Reading an antibody interface with a Methanofollis Fic family protein

The starting design is an antibody Fv whose paired variable domains sit against helices and loops of a Fic family protein from Methanofollis. The structures here are computed, and every outcome reflects a prediction about the interface rather than a measured affinity.

The target sequence, possibly a single domain of the protein: MDLDQESVKVLRACVAERSMVELLAVAGRTNRTKFREQVIKPLLDAGFIEMTVPEKPRSSKQRYRATARGRAWLDERERR

The starting design: VH: QVQLVQSGAEVKKPGASVKVSCKASGYTYTNSIMNWVRQAPGQGLEWMGLILPAIGIANYAQKLQGRVTMTTDTSTSTAYMELRSLRSDDTAVYYCARDHNFTPMAYWGQGTLVTVSS VL: DIQMTQSPSSLSASVGDRVTITCKASQNVDGYLGWYQQKPGKAPKRLIYSASSLSSGVPSRFSGSGSGTEFTLTISNLQPEDFATYYCQQEEDLEWTFGQGTKLEIK

Computed backbone of the complex, before any changes:
């Protein structure tokens, strides 16, 4: 699966646990709801990232982190 | 406990620049977003931007884009905000405000008065 | 930008009263809203985040509610130290914006 530049930036940042606001800043996005639907949800659905508090998806304390699949995808991309 | 100590008051002429520092102290090891907020005399609060200290990425309020630079020095736990091409309506108290547990602006510095007058 | 409008702009109340300050957002901010207290000559102090969560050390007489576009801050059993200006702030769109403030005067 090919990811656009914005999604790659977000996935790479998620190697550490990141809050929504941190990821907004990394991506150059401003709106939490639009960003969640356009970037975060696709990465979650693809299994590249996961929520740390999945039972409360909209929690202000929610964080996102790369999965093993997401890390493997990044490793393969960086091998060229 | 986190404390944010800002540099002292400054008086500047129009066209000059000002650089305000905000030194974080305490024994927390979390990298937290640092915000900058200003308040003109008798006015409300205006968010200026933020910086992610761990990555060095900053986001600025659109109104200030091109005039403001936010940086950090992790070795001294100090954040900096520089505002260039000062105008009289930049006269304000400038605050740093640190996020806590991923929620905005939980801890605030004491404020730095910047006066811009001819 | 999401504009935040507070009402009233000012109010007077007596110790022991219950007061309510409202905040209206120009766009849906879901539950992403904070409340701040500022006393003259002092930095703001965050009271509430995520619409209803009390910040550490904030008395339980402060409470927040609301979602979407309309939010309230309620101060029960008003105390003399509650004389201050109160600001709401939206946490939905990253150009954080504050309401214009509500000045609470204690008789």
């Amino acid at each position: 699966m090919d990811l656009d530049q914005e999604s790659v930036k977000v996935l790479r940042a998620c190697v550490a646990e990141r809050s929504m606001v941190e990821l907004l800043a990394v991506a150059g996005r401003t709106n939490r709801t639009k960003f969640r639907e356009q970037v975060i949800k696709p990465l979650l659905d693809a299994g590249f990232i996961e929520m740390t508090v999945p039972e409360k998806p909209r929690s202000s304390k929610q964080r996102y982190r790369a999965t093993a699949r997401g890390r493997a995808w990044l490793d393969e991309r960086e091998r060229r | 406990q986190v404390q944010l100590v800002q540099s002292g008051a400054e008086v500047k002429k129009p066209g000059a620049s000002v650089k305000v520092s905000c030194k974080a102290s305490g024994y927390t090891y979390t990298n937290s977003i640092m915000n900058w907020v200003r308040q003109a005399p008798g006015q409300g609060l205006e968010w200026m931007g933020l910086i992610l200290p761990a990555i060095g990425i900053a986001n600025y309020a659109q109104k200030l884009q091109g005039r403001v630079t936010m940086t950090t020095d992790t070795s001294t736990s100090t954040a900096y905000m520089e505002l260039r091409s000062l105008r009289s309506d930049d006269t304000a108290v400038y605050y740093c405000a640190r996020d806590h547990n991923f929620t905005p602006m939980a801890y605030w510095g004491q404020g730095t008065l910047v006066t811009v007058s001819s | 930008d999401i504009q935040m409008t507070q009402s009233p702009s000012s109010l007077s109340a007596s110790v022991g009263d219950r007061v309510t300050i409202t905040c209206k957002a120009s766009q849906n901010v879901d539950g992403y809203l904070g409340w701040y207290q500022q006393k003259p000559g002092k930095a703001p102090k965050r009271l509430i985040y995520s619409a209803s969560s009390l910040s550490s050390g904030v008395p339980s007489r402060f409470s927040g509610s609301g979602s979407g576009t309309e939010f309230t801050l309620t101060i029960s059993n008003l105390q003399p130290e509650d004389f201050a200006t109160y600001y709401c702030q939206q946490e939905e769109d990253l150009e954080w914006t504050f309401g214009q403030g509500t000045k609470l005067e204690i008789k």

Numbering runs sequentially along each chain. The heavy chain lays mostly hydrophobic side chains against the target's stretch from Arg18 to Val26. Light-chain CDR-L3 hydrogen-bonds along target Thr30 to Thr33, while other light-chain residues reach target Arg36 and the loop from Arg58 to Lys61. Each mutant is made from, and compared with, the best design so far, called the reference.

1. Heavy-chain Ile57, in CDR-H2, rests against target Val26. Is I57V predicted to hold the target more firmly than the reference does? No, less firmly. Valine only grazes target Ala25, and heavy-chain Leu52 and Ile55 lose their contacts with target Ala25 and Arg18. In this setting, a shorter side chain seems to loosen the loop's fit.

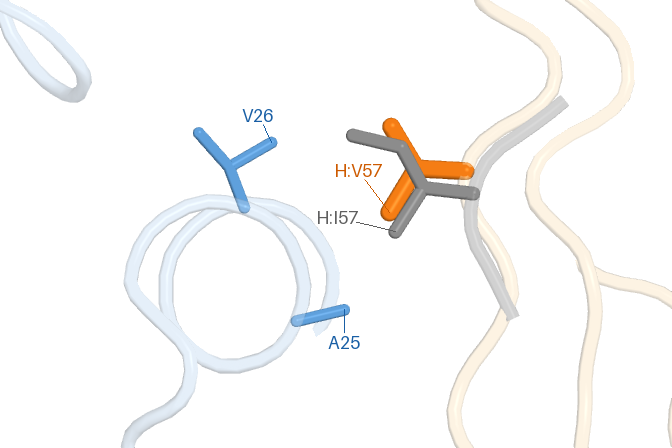
Heavy-chain I57V beside target Ala25 and Val26, with the old side chain gray, the new one orange and target residues blue. The close-ups each come from a single predicted structure, whose polar contacts are dashed; the text counts only contacts that most of the models share.

2. Heavy-chain Leu52, also in CDR-H2, lies against target Glu22 and Ala25. Which way does predicted affinity move with L52H? Downward. Histidine keeps those contacts and adds target Val21, but heavy-chain Ile33 and Ile55 lose target Glu22 and Arg18. A polar ring may fit poorly among these aliphatic neighbors.

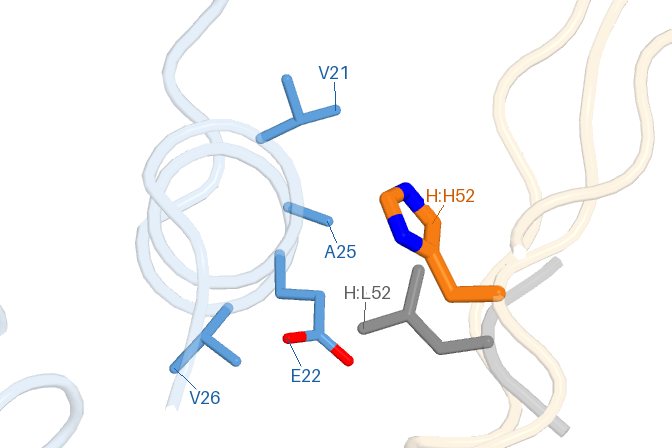
Heavy-chain L52H with target Val21, Glu22, Ala25 and Val26.

3. Light-chain Glu92, in CDR-L3, hydrogen-bonds to target Thr33 and, backbone to backbone, to target Arg32. Does E92F raise predicted binding? It does, and this mutant becomes the reference. Phenylalanine gives up Thr33 but keeps a backbone hydrogen bond to Arg32 and lies against that residue, whose backbone now also bonds to light-chain Asp93. Arginine offers a flat, charged group and a long carbon stem, which probably suit an aromatic ring.

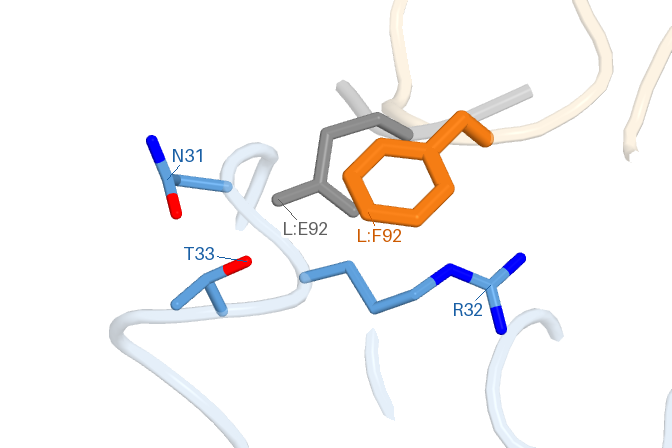
Light-chain E92F with target Asn31, Arg32 and Thr33.

4. Heavy-chain Ile57 still touches target Val26, while light-chain Gly31, in CDR-L1, has no steady contact. Is the predicted effect of heavy-chain I57V with light-chain G31E positive, negative or null? About null, so neither is kept. Valine brushes target Ala25 and Val26, and glutamate meets target Ser60. A small gain might offset a small loss, but the pair cannot show that.

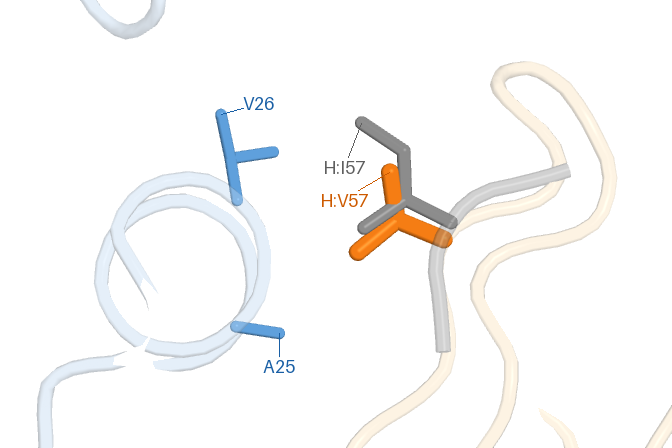
Heavy-chain I57V with target Ala25 and Val26.

5. Light-chain Glu91, in CDR-L3, hydrogen-bonds through its backbone to target Arg32. Would E91Q leave the target more firmly bound in the model? No, less firmly. The backbone bond survives, and light-chain Tyr32 gains a bond to the same arginine, so the contacts do not explain the drop. Losing a negative charge near a basic surface may matter in this background.

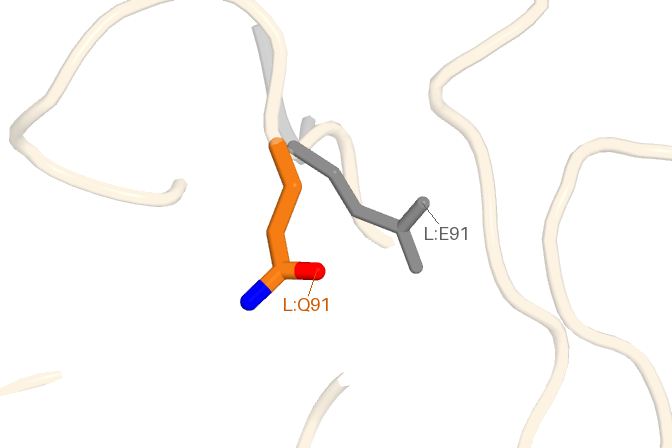
Light-chain E91Q, with no target residue close enough to be drawn.

6. Heavy-chain Ile33, in CDR-H1, and Leu52 touch target Glu22, and heavy-chain Leu50 skims target Ala25. Light-chain Leu94 nestles against target Leu24, Ala25 and Thr30, sharing a backbone bond with Thr30. Where does predicted affinity go with heavy-chain I33F/L50Y/L52G and light-chain L94F? Sharply downward. The mutant cannot be placed reliably on the target. Adding rings while deleting a side chain may spoil the fit to the helix, though no single change can be blamed.

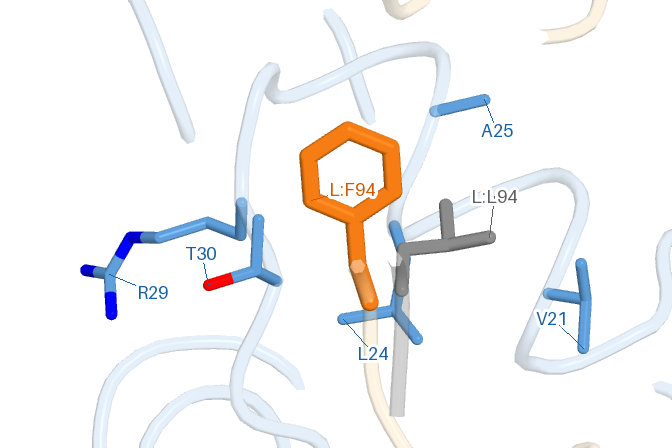
Light-chain L94F, laid onto the earlier design's pose, with target Val21, Leu24, Ala25, Arg29 and Thr30.

7. Heavy-chain Leu50 and Leu52 face target Ala25 and Glu22, respectively. Does L50E/L52N raise computed binding? It doesn't; it lowers it greatly, and the binding position becomes uncertain. Both changes replace hydrophobic surface with polar groups, and one brings negative charge toward an acidic residue. Either could be costly.

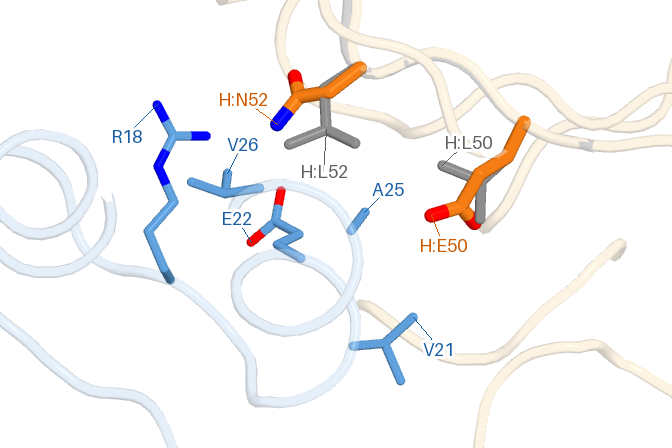
Heavy-chain L50E/L52N, laid onto the earlier design's pose, with target Arg18, Val21, Glu22, Ala25 and Val26.

8. Heavy-chain Ile33 contacts target Glu22, and heavy-chain Ile55, in CDR-H2, lightly touches target Arg18 and Val26. Is the predicted effect of I33H/I55G positive, negative or null? Strongly negative. Histidine still meets Glu22, but glycine makes no lasting contact, and heavy-chain Leu52 loses Glu22. Together the changes probably strip too much hydrophobic cover from the helix.

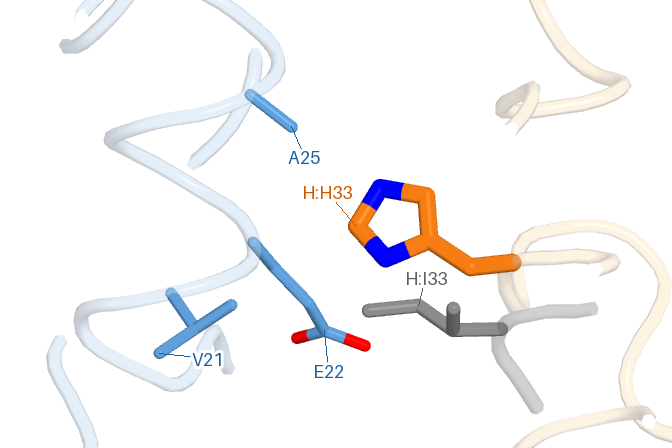
Heavy-chain I33H with target Val21, Glu22 and Ala25.

9. Heavy-chain Ile33 sits on target Glu22, and light-chain Leu94 has its backbone bond to target Thr30. Is the predicted hold firmer with heavy-chain I33P and light-chain L94P? No, far weaker, and no dependable arrangement emerges. Proline restricts the backbone and lacks an amide hydrogen, so it could disrupt the Thr30 pairing or distort either loop.

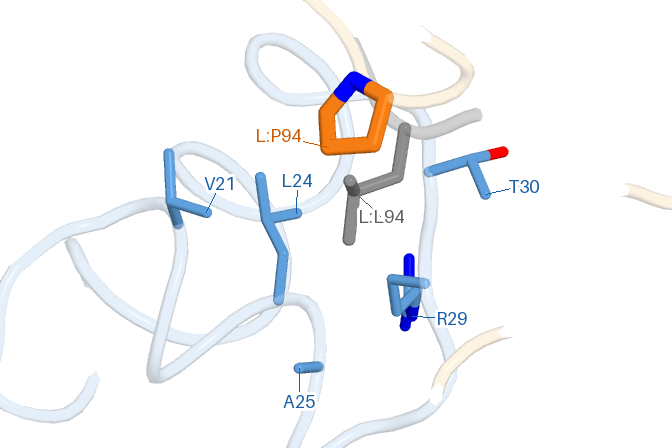
Light-chain L94P with target Val21, Leu24, Ala25, Arg29 and Thr30.

10. Heavy-chain Leu52 touches target Glu22, and the backbone of light-chain Glu91 bonds to target Arg32. Which direction does predicted affinity take with heavy-chain L52E and light-chain E91Y? Steeply downward, leaving the docking in doubt. Repulsion between the new glutamate and target Glu22 is plausible, as is a cost from replacing Glu91 with a bulky neutral ring.

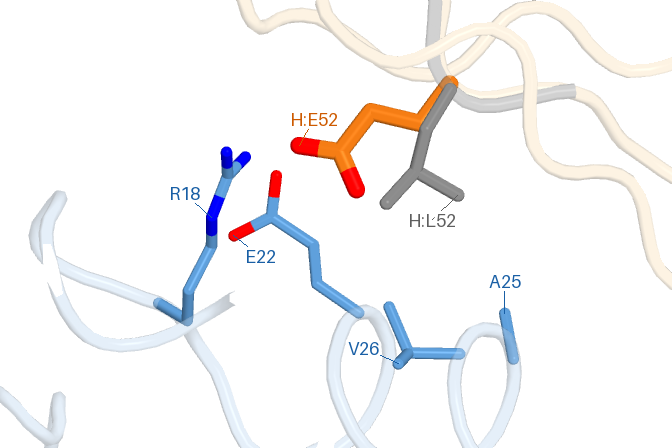
Heavy-chain L52E, laid onto the earlier design's pose, with target Arg18, Glu22, Ala25 and Val26.

11. Heavy-chain Phe102, in CDR-H3, contacts target Ser19, Glu22 and Arg63, while light-chain Glu95 just reaches target Thr30. Does heavy-chain F102Y with light-chain E95P raise predicted binding? It doesn't; it lowers it. Tyrosine keeps the same partners, proline has no steady one, and light-chain Leu94 loses target Ala25. Proline may disturb CDR-L3, but the added hydroxyl could also contribute.

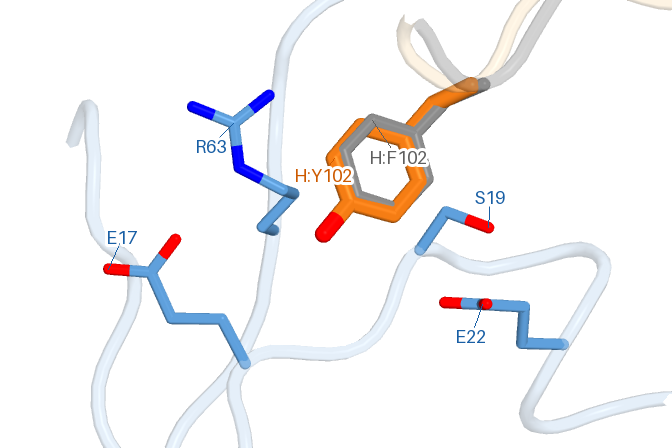
Heavy-chain F102Y with target Glu17, Ser19, Glu22 and Arg63.

12. Heavy-chain Asn59, in CDR-H2, lies against target Ala25. Is the computed effect of N59D on affinity positive, negative or null? Negative. Aspartate makes the same contact, so the likely cost is chemical: a charge is harder to pull from water, and alanine offers nothing in return.

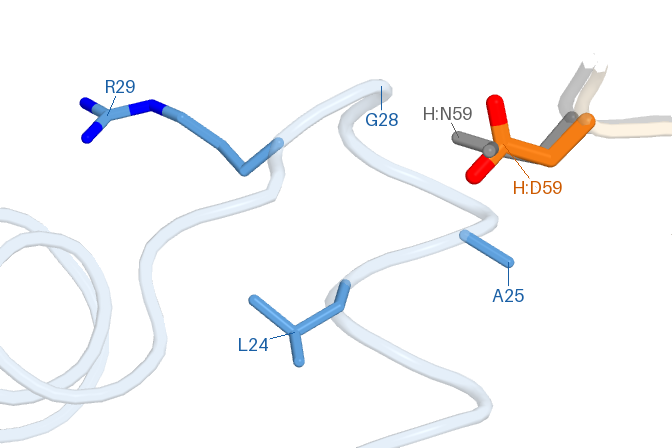
Heavy-chain N59D with target Leu24, Ala25, Gly28 and Arg29.

13. Heavy-chain Leu52 rests on target Glu22. Is L52V expected to bind more firmly than the reference? No, about as firmly, and it is not kept. Valine preserves the contact, while heavy-chain Ile33 gains target Val21 and light-chain Leu94 loses target Ala25. A smaller aliphatic side chain appears sufficient here.

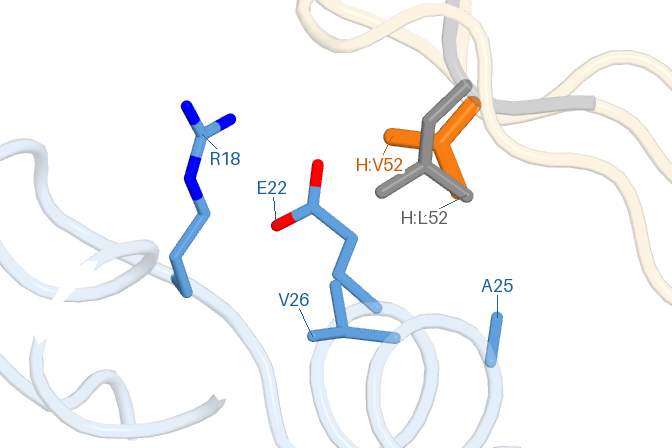
Heavy-chain L52V with target Arg18, Glu22, Ala25 and Val26.

14. Light-chain Tyr32, in CDR-L1, lies against target Arg32 and Ser60. Light-chain Asp93 touches target Thr30 and Asn31 and bonds to the Arg32 backbone. Which way does predicted affinity move with Y32W/D93E? Far downward. Tryptophan adds target Ser59, but glutamate retains only the Arg32 bond, and light-chain Glu91 loses its own bond to that arginine. The larger side chains may together push CDR-L3 out of position.

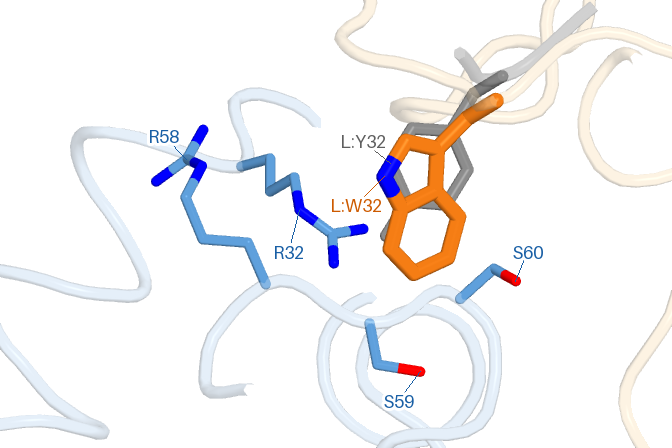
Light-chain Y32W with target Arg32, Arg58, Ser59 and Ser60.

15. Heavy-chain Leu52 and Ile57 contact target Glu22 and Val26, respectively. Does L52V/I57V raise predicted binding? It does, and both changes enter the reference. Val52 keeps Glu22, Val57 settles on target Ala25, and heavy-chain Ile33 and Ile55 regain target Val21 and Arg18. Since L52V alone is neutral and I57V alone hurts the starting design, the benefit seems to depend on context. Trimming both may let the loop seat better.

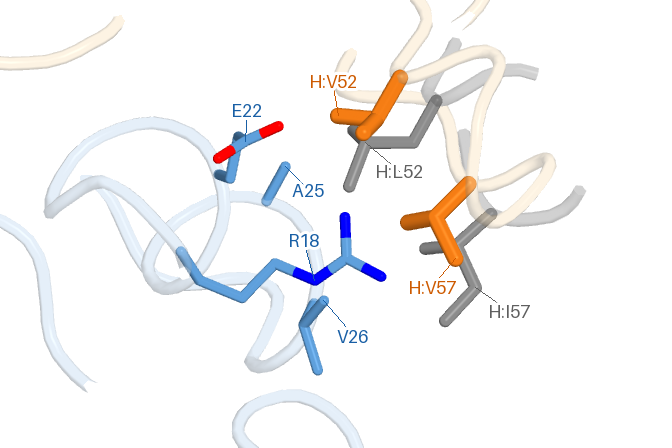
Heavy-chain L52V/I57V with target Arg18, Glu22, Ala25 and Val26.

16. Light-chain Trp96, in CDR-L3, sits against target Val21. Is the predicted effect of W96M positive, negative or null? Heavily negative. Methionine still reaches Val21, but light-chain Leu94 shifts from Val21 to target Leu24 and Ala25, and light-chain Asp93 loses target Asn31. A rigid ring may brace the loop in a way flexible methionine cannot.

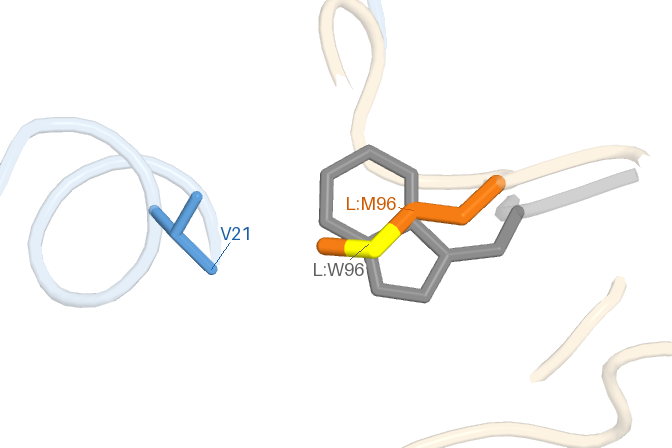
Light-chain W96M with target Val21.

17. Light-chain Asp93 touches target Thr30 and Asn31 and bonds to the backbone of target Arg32. Does D93N give a firmer modelled hold? No, much the same, so aspartate stays. Asparagine reproduces these contacts, suggesting that size and hydrogen bonding matter more here than charge.

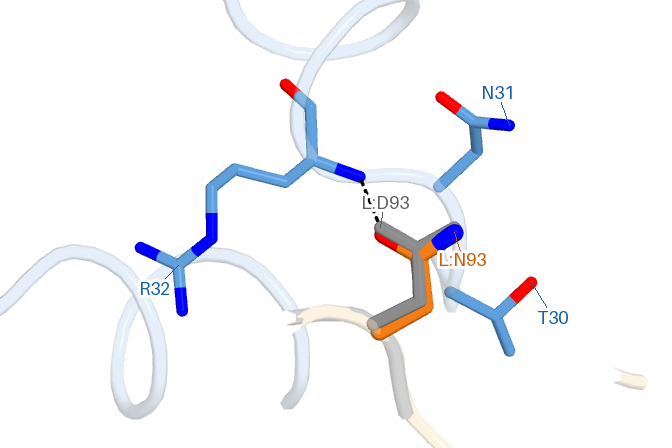
Light-chain D93N with target Thr30, Asn31 and Arg32.

18. In the light chain, Asp30 now only grazes target Arg58, Gly31 has no steady partner, Glu91 bonds to target Arg32, and Trp96 touches target Val21. Where does predicted affinity go with D30E/G31E/E91Q/W96Y? Upward, making this the reference. Glu30 forms a salt bridge with target Arg36, Glu31 finds no regular partner, Gln91 keeps the backbone bond, and Tyr96 brushes Val21. Heavy-chain Ile55 and Val57 also pick up target Val26. The salt bridge is a plausible contributor, and the added acid may make up for the charge lost at position 91, but no change is isolated.

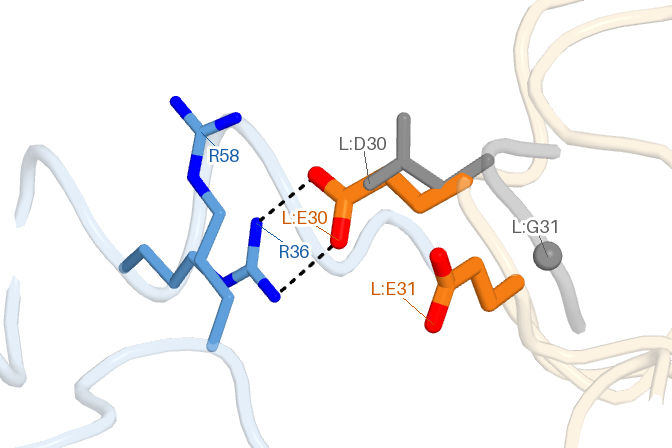
Light-chain D30E/G31E with target Arg36 and Arg58.

The best design overall is mutant 18, carrying heavy-chain L52V/I57V and light-chain D30E/G31E/E91Q/E92F/W96Y. Its interface is modelled with confidence, and it is predicted to bind far better than the start.

Its sequence: VH: QVQLVQSGAEVKKPGASVKVSCKASGYTYTNSIMNWVRQAPGQGLEWMGLIVPAIGVANYAQKLQGRVTMTTDTSTSTAYMELRSLRSDDTAVYYCARDHNFTPMAYWGQGTLVTVSS VL: DIQMTQSPSSLSASVGDRVTITCKASQNVEEYLGWYQQKPGKAPKRLIYSASSLSSGVPSRFSGSGSGTEFTLTISNLQPEDFATYYCQQQFDLEYTFGQGTKLEIK

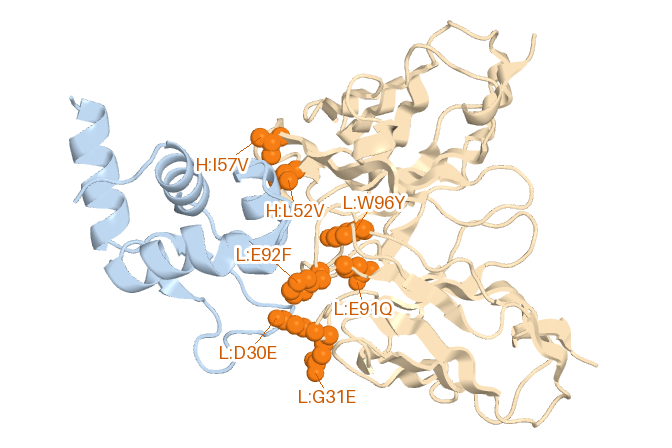
The whole final complex, with the target pale blue, the binder pale orange and side chains that differ from the start as orange spheres.

What does this target want from a binder? Along its helix from Val21 to Val26 and nearby Arg18, the predictions favor aliphatic side chains: isoleucine at heavy-chain 33 and 55, and paired valines at 52 and 57. Heavy-chain Phe102 covers target Ser19 and Arg63. Around target Arg32, they favor light-chain Phe92 and Tyr32, aspartate or asparagine at light-chain 93, and preserved backbone bonds, including that from light-chain Leu94 to target Thr30. An aromatic ring at light-chain 96 appears important, and glutamate at light-chain 30 can reach target Arg36.

The predictions disfavor histidine at heavy-chain 52, a negative charge at heavy-chain 59, methionine at light-chain 96, and light-chain E91Q by itself. Combinations that put proline, glycine or polar groups in place of the aliphatic contacts also fare poorly, as does enlarging light-chain 32 and 93 together.